# Editing a nanobody against a Chloroflexota thioredoxin family protein

Target, a thioredoxin family protein from Chloroflexota: MDTVQVVQIVGAPVACADGVKDVWRDIAGMAQTQLQRRFGSRVRVEYFDLFDPDCPSLPSEARLPVVFVNGHLFSSGGKISIPAIRKHLEIGASPSALSTP

Starting nanobody, numbered sequentially like the target: QVKLQQSGGGLVQPGGSLRLSCAASESVSGIIGMGWYRQAPGNQRELVATIQSTGIINYADSVKGRFTISRDNAKNTVYLQMNNLEPGDTAVYYCNLLLLGPDGFQTLYWGQGTQVTVSS

Modelled complex:
Amino acid sequence: MDTVQVVQIVGAPVACADGVKDVWRDIAGMAQTQLQRRFGSRVRVEYFDLFDPDCPSLPSEARLPVVFVNGHLFSSGGKISIPAIRKHLEIGASPSALSTP
Amino acid sequence: QVKLQQSGGGLVQPGGSLRLSCAASESVSGIIGMGWYRQAPGNQRELVATIQSTGIINYADSVKGRFTISRDNAKNTVYLQMNNLEPGDTAVYYCNLLLLGPDGFQTLYWGQGTQVTVSS
Repeated sequence: MDTVQVVQIVGAPVACADGVKDVWRDIAGMAQTQLQRRFGSRVRVEYFDLFDPDCPSLPSEARLPVVFVNGHLFSSGGKISIPAIRKHLEIGASPSALSTP
Repeated sequence: QVKLQQSGGGLVQPGGSLRLSCAASESVSGIIGMGWYRQAPGNQRELVATIQSTGIINYADSVKGRFTISRDNAKNTVYLQMNNLEPGDTAVYYCNLLLLGPDGFQTLYWGQGTQVTVSS
């Protein structure tokens, strides 16, 4: 209960055949819903548009989308894997929260 | 492979003006947006101004009214006109470009950086 884990997702509008869509923002919303079901208030998901001043600094040669977990680069490019993020957050949870079987 | 070439920096007195340029090394299509960022020693790189292919422009609050971003699509070049410069504008300025490639990936490209120094 002590530390809130933060997932930051950086994206931009995705060009499609029929226009420009904000798909990564929608996926971030789904990630927040799913991760908060598992972790409650101990996880927060934040979405940033690359073109907004509030966007965190990106690594050189990044591909979107970029995912940070607790300030550390988790993934760059490709799909956003909510199951992989969830598994990572489970490992990063307090050791006292992982009861011995 | 896209490369960004920057020019236009230098030393200027407070109140002065500079114009930065950033050009792609070759003709490209699929530009989603371009931008200018700056990094002073000891600080993180911060957004200065961005321009999206849709025409949407954003500025950092600290530069609104003094800096103007513009783009020449025919030359794949983005500009930053910097007026009424202050010592706090001293930084290395980087341009970037977000490109939707033919493979469908959205890739960021960065320029090499240009030093701007505002000194009395």

All structures and binding effects here, however plausible, are computed rather than measured.

## Ile31Phe

The first baseline is the starting nanobody, whose Ile31, in CDR1, has no stable contact with the target. The short version for Ile31Phe: likely better binding. Phe31 also stays clear of the target, but binder Thr54 now meets target Pro13 and Val20, so the benefit may be indirect. This variant becomes the baseline, which changes only when a variant improves on it.

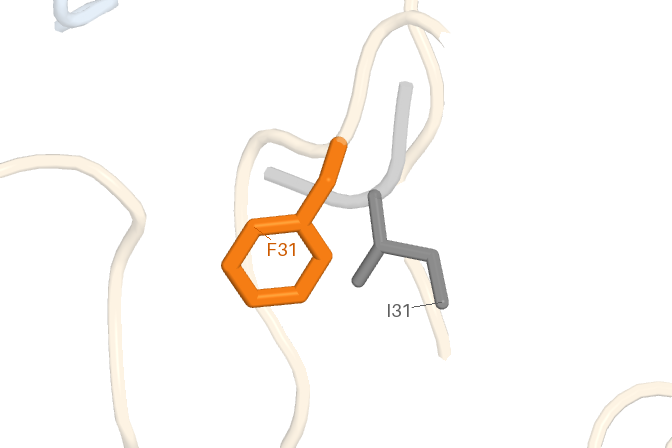
Ile31Phe, with the old side chain gray and the new one orange; target residues, blue in these close-ups, are too distant to appear. In every panel, a dashed line is a polar contact in that particular model; the text counts only contacts that most of the models share.

## Gln106Arg

Binder Gln106, in CDR3, rests against target Leu64, and their backbones share a hydrogen bond. Judged against the baseline, the Gln106Arg variant's predicted hold is looser. Arginine keeps that bond and reaches target Val14 and Trp24, but binder Thr50 and Asn58 lose their hydrogen bonds to the target's Phe51 backbone. Accommodating the longer side chain may disturb CDR2.

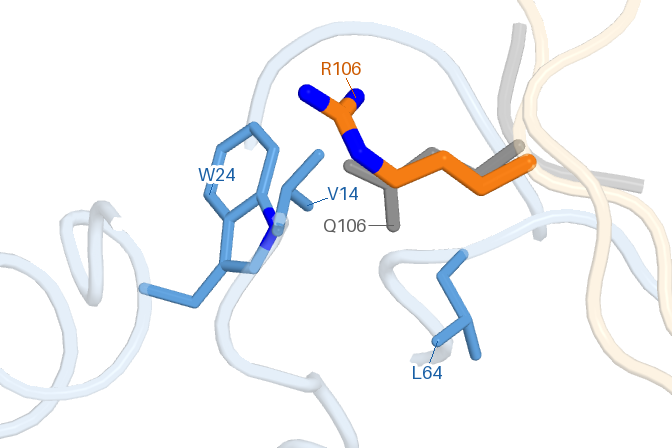
Gln106Arg with target Val14, Trp24 and Leu64.

## Thr50Arg

Binder Thr50, in CDR2, lies against target Phe51 and hydrogen-bonds to its backbone. In this binder, Thr50Arg is predicted to reduce binding sharply. No reliable complex emerges, so there are no new contacts to inspect. A long, charged side chain plausibly cannot fit where compact threonine does.

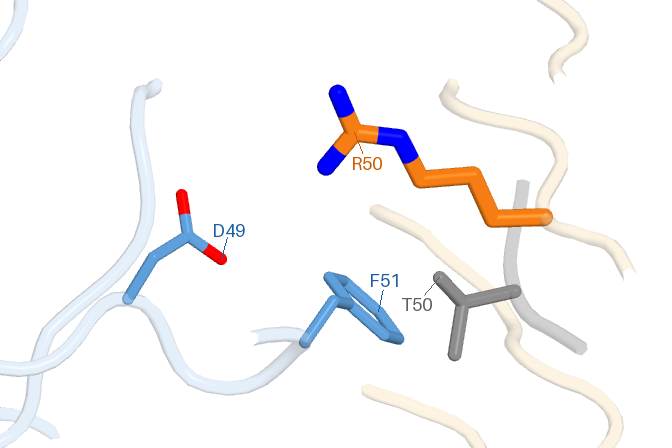
Thr50Arg with target Asp49 and Phe51.

## Thr107Asp

Binder Thr107, in CDR3, leans on target Arg63. The Thr107Asp variant is computed to be comparable to the baseline. Aspartate forms a salt bridge with Arg63, while binder Leu108 loses its backbone hydrogen bond with target Ala62 and binder Asn58 its bond to target Asp52. Gains and losses may cancel, and the edit is not kept.

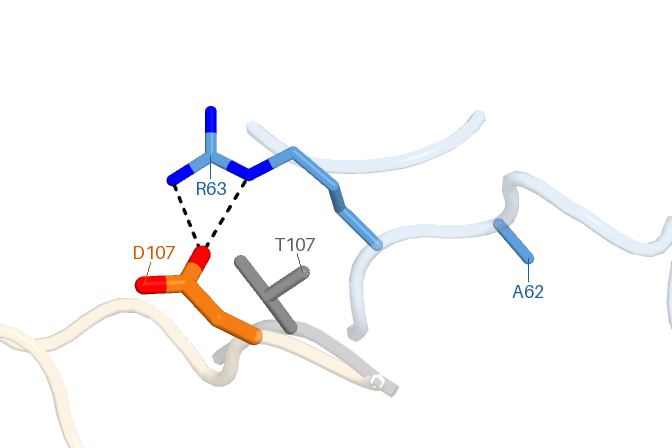
Thr107Asp with target Ala62 and Arg63.

## Ser53Thr, Leu98Ile and Thr107Ala

Binder Ser53, in CDR2, grazes target Pro13, Val14 and Ala15. In CDR3, Leu98 nestles among target Leu50, Phe51 and Leu64, and Thr107 meets Arg63. Following these edits, predicted binding is greatly reduced, and the binder cannot be placed with confidence. Isoleucine branches closer to the backbone than leucine and may fit that hydrophobic patch poorly, but the effects cannot be separated.

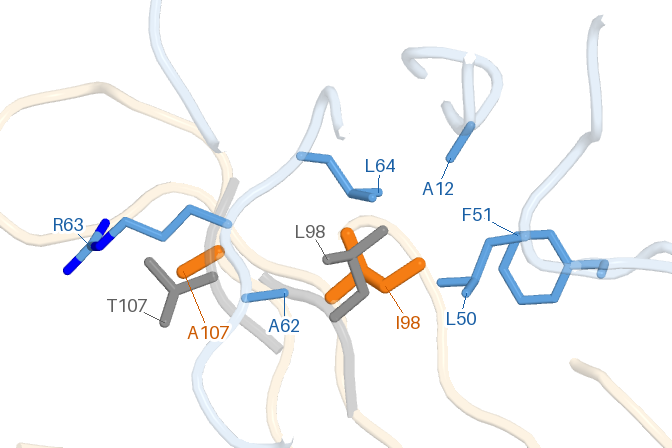
Leu98Ile and Thr107Ala with target Ala12, Leu50, Phe51, Ala62, Arg63 and Leu64.

## Ile32Val, Thr50Arg and Gln106Trp

Binder Ile32, in CDR1, touches target Val14, while Thr50 holds target Phe51 and Gln106 holds Leu64. The short version: likely much worse binding. The binder shifts. Val32 meets target Ala12 and Phe51, Arg50 retains threonine's contacts, and Trp106 lies against Leu50, Leu58 and Leu64 without the backbone bond. Binder framework residue Leu47 leaves target Phe51, Asp52 and Pro53. Thr50Arg, damaging alone, could account for the decline.

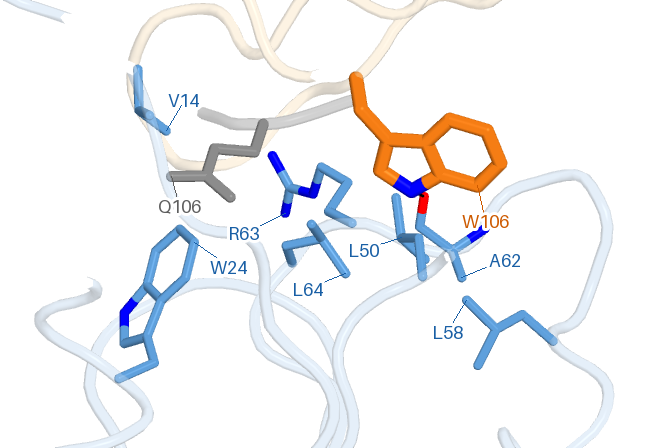
Gln106Trp with target Val14, Trp24, Leu50, Leu58, Ala62, Arg63 and Leu64.

## Leu98Asn

Binder Leu98 sits among the target's Leu50, Phe51 and Leu64. Against the baseline, the Leu98Asn variant's modelled hold is far looser, with no dependable binding orientation. Asparagine resembles leucine in shape but is polar, and these hydrophobic side chains probably leave its amide without hydrogen-bond partners.

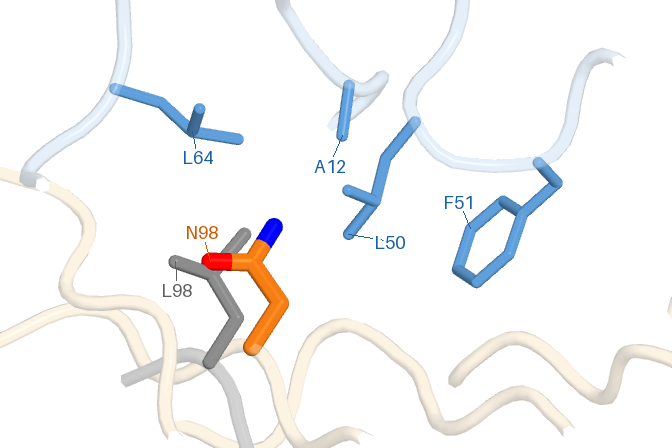
Leu98Asn with target Ala12, Leu50, Phe51 and Leu64.

## Ser53Tyr

Binder Ser53 only brushes the target loop from Pro13 to Ala15. Ser53Tyr is expected to reduce binding. Tyrosine reaches target Ala15 and Val20, but binder Thr54 loses Pro13 and Val20, and binder Ile32 loses Val14. The large ring seems to gain its contacts by displacing its neighbors.

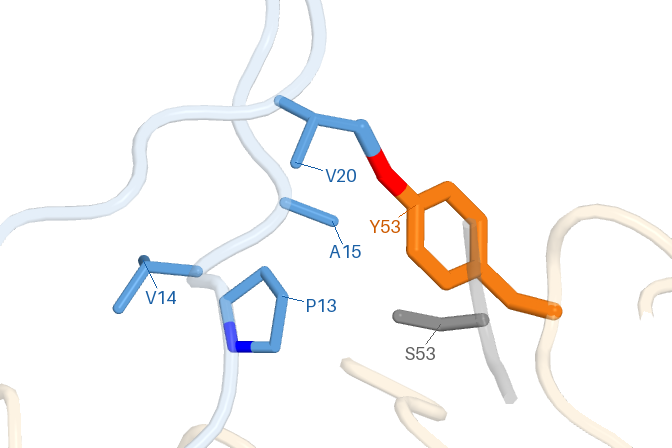
Ser53Tyr with target Pro13, Val14, Ala15 and Val20.

## Thr50Met

Binder Thr50 contacts target Phe51 and its backbone. With Thr50Met, the binder is predicted to be much weaker than the baseline. Methionine still touches Phe51 but loses the hydrogen bond, and contacts elsewhere rearrange. Since uncharged methionine and charged arginine both fare badly, length is a plausible shared cause.

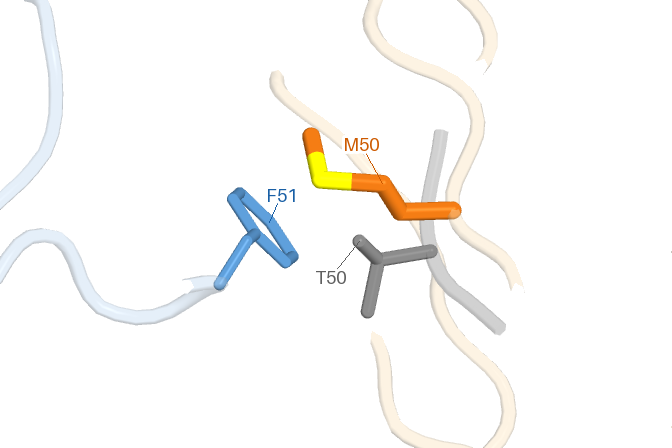
Thr50Met with target Phe51.

## Gln52Trp

Binder Gln52, in CDR2, also borders target Phe51. Following Gln52Trp, computed binding is essentially unaltered. Tryptophan spreads across target Ala12, Pro13 and Phe51, while binder Leu47 loses target Asp52 and Pro53. This position apparently has room for bulk without profiting from it, and the baseline stays.

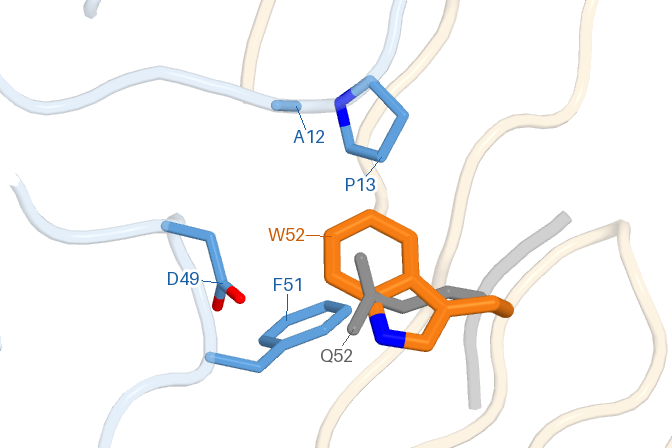
Gln52Trp with target Ala12, Pro13, Asp49 and Phe51.

## Val28Lys, Gln52Arg and Leu108Pro

Binder Val28, in CDR1, makes no lasting target contact, and Gln52 borders target Phe51. Leu108, in CDR3, touches target Leu50 and shares a backbone hydrogen bond with Ala62. The short version: likely better binding, and all three edits enter the baseline.

Lys28 remains out of contact. Arg52 stays against Phe51 and adds a salt bridge with target Asp49. Pro108 keeps the Leu50 contact but loses the Ala62 bond; proline has no backbone NH, though it may stiffen the loop. Elsewhere, binder Phe105 reaches target Gly77, Gln106 bonds to the target's Pro13 backbone, and Thr50 loses its hydrogen bond. The salt bridge is an attractive explanation, but no variant isolates it.

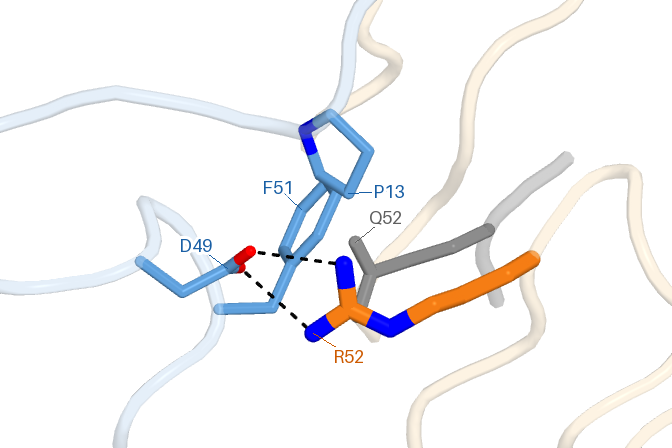
Gln52Arg with target Pro13, Asp49 and Phe51.

## Gly35Met

Binder Gly35, at the end of CDR1, lies just within reach of target Phe51. The Gly35Met variant's predicted hold is looser than the baseline's. Methionine presses against Phe51, but the binder moves, breaking Arg52's salt bridge with target Asp49 and separating Leu98 from target Leu50. Glycine probably leaves space that the Phe51 ring needs.

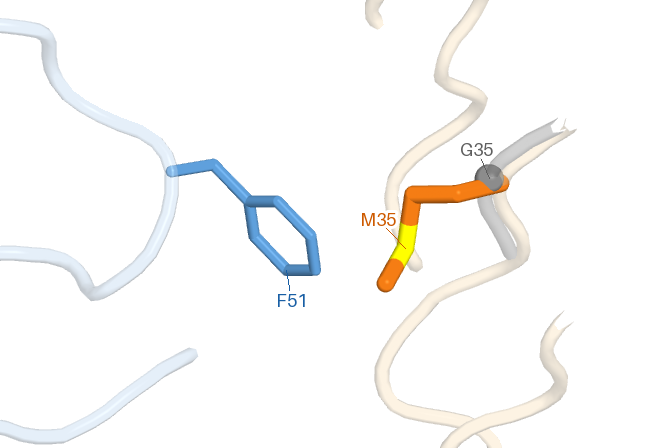
Gly35Met with target Phe51, the old binder overlaid on the new pose.

## Ile32Val, Thr50Arg and Leu98Phe

Binder Ile32 now skims target Pro13, Thr50 rests against Phe51, and Leu98 joins Leu50, Phe51 and Leu64. Together, these edits are predicted to reduce binding severely. In a shifted complex, all three new side chains touch Phe51, but Phe98 loses both target leucines and binder Arg52 loses its salt bridge. Crowding around Phe51 is plausible, though Thr50Arg alone might suffice.

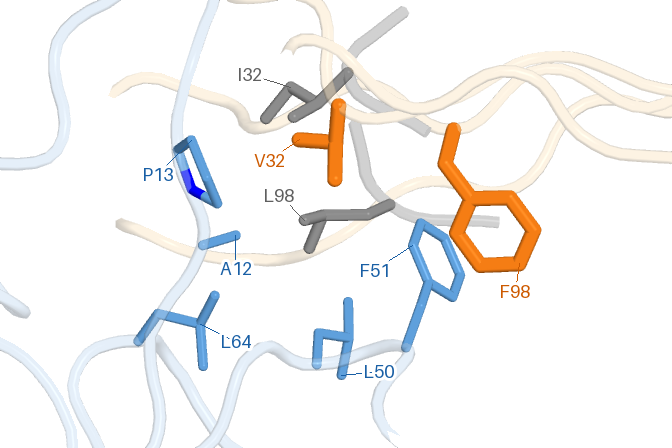
Leu98Phe and Ile32Val with target Ala12, Pro13, Leu50, Phe51 and Leu64.

## Thr50Arg on the Arg52 baseline

Here binder Thr50 touches target Phe51 without hydrogen-bonding to it. With Thr50Arg, the binder is again computed to be much weaker, and its placement is unresolved. Because this baseline already lacks the hydrogen bond, poor fit is a likelier cause than loss of that bond.

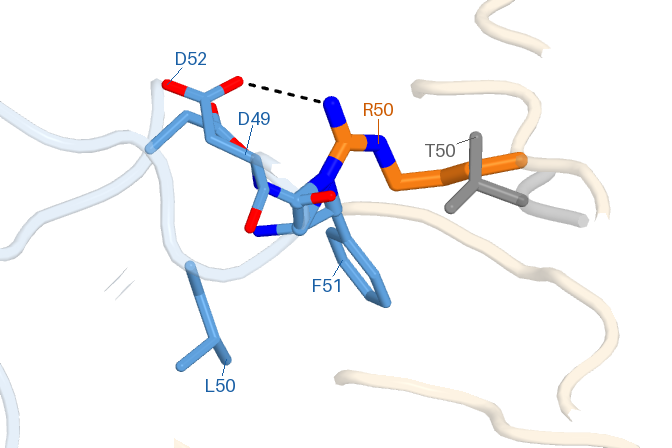
Thr50Arg with target Asp49, Leu50, Phe51 and Asp52.

## Gly33Asn, Asp103Tyr and Phe105Ser

Binder Gly33, in CDR1, grazes target Phe51. In CDR3, Asp103 forms a salt bridge with target Arg63, and Phe105 lies against Arg63 and Gly77. Following these edits, predicted binding falls steeply, and no trustworthy complex is obtained. Removing the charge and ring beside Arg63 could be responsible, as could adding a side chain near Phe51.

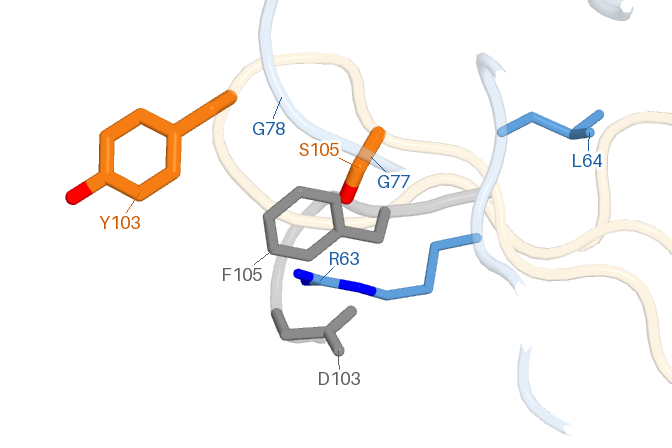
Phe105Ser and Asp103Tyr with target Arg63, Leu64, Gly77 and Gly78.

## Gly33Ser

Binder Gly33 makes only glancing contact with target Phe51. The short version for Gly33Ser: likely far worse binding, with no well-defined complex. Even a small side chain may crowd Phe51, or the loop may need a backbone conformation that favors glycine. Either would also disfavor asparagine here.

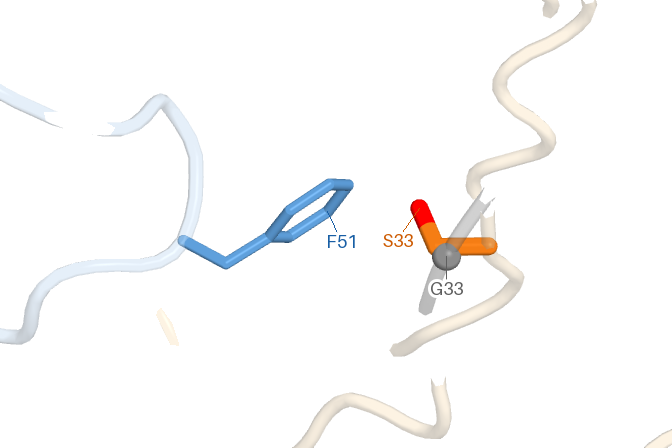
Gly33Ser with target Phe51.

## Ile32Val, Gly33Ser and Gln106Trp

Binder Ile32 and Gly33 lightly touch target Pro13 and Phe51, respectively. Gln106 lies against target Leu64 and hydrogen-bonds to the Pro13 and Leu64 backbones. Against the baseline, this variant's expected hold is much looser. The binder shifts: Val32 meets Phe51, Ser33 makes no stable contact, and Trp106 touches target Leu50 and Leu64 but loses both hydrogen bonds. Arg52's salt bridge also breaks. Gly33Ser may explain the decline by itself.

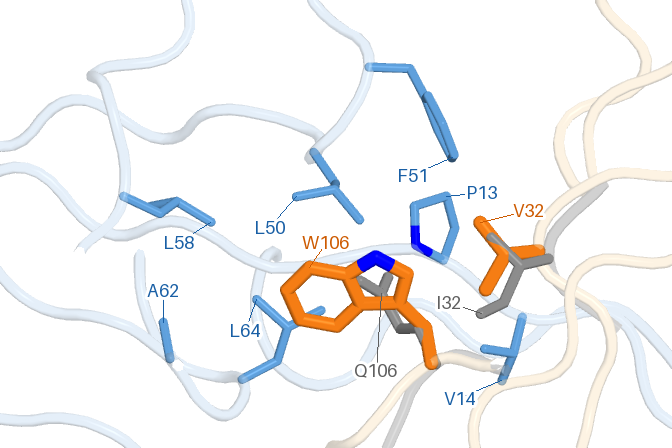
Gln106Trp and Ile32Val with target Pro13, Val14, Leu50, Phe51, Leu58, Ala62 and Leu64, the old binder overlaid on the new pose.

## The resulting design

The best design carries Val28Lys, Ile31Phe, Gln52Arg and Leu108Pro. It is predicted to bind far better than the starting nanobody, through a confidently modelled interface.

Final sequence: QVKLQQSGGGLVQPGGSLRLSCAASESKSGFIGMGWYRQAPGNQRELVATIRSTGIINYADSVKGRFTISRDNAKNTVYLQMNNLEPGDTAVYYCNLLLLGPDGFQTPYWGQGTQVTVSS

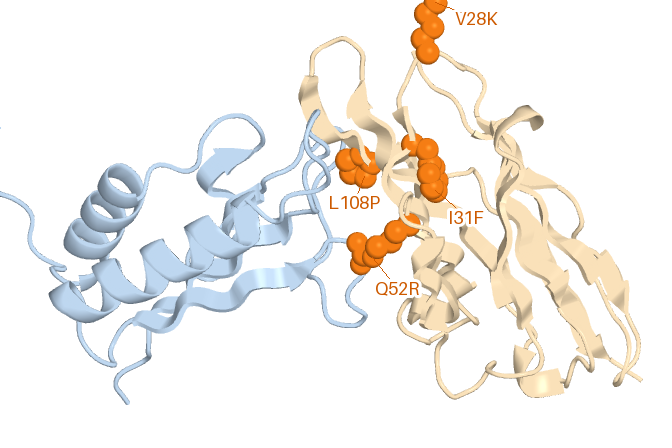
The final complex, with the target pale blue, the binder pale orange and the side chains that differ from the start as orange spheres.

## What this target wants from a binder

The predictions favor a close fit around the target's hydrophobic Phe51, Leu50 and Leu64. Binder Leu98 touches all three, supported by Leu47 and Thr50 at Phe51 and Pro108 at Leu50. Position 98 appears to need a nonpolar side chain, with leucine the best tried. Position 50 favors compact threonine, and positions 33 and 35 favor glycine.

Around this core, the favored design pairs binder Arg52 with target Asp49 and binder Asp103 with target Arg63, which Phe105 also covers, although none of these contributions is isolated. Binder Gln106 bonds to the target's Pro13 and Leu64 backbones. Away from direct contact, position 31 favors phenylalanine over isoleucine.

The predictions argue against long side chains at binder position 50, polarity at 98, replacing either glycine, tyrosine at 53 and arginine at 106. Extra contacts, like those of Trp52 or Asp107, bring no predicted gain when existing ones are given up in exchange.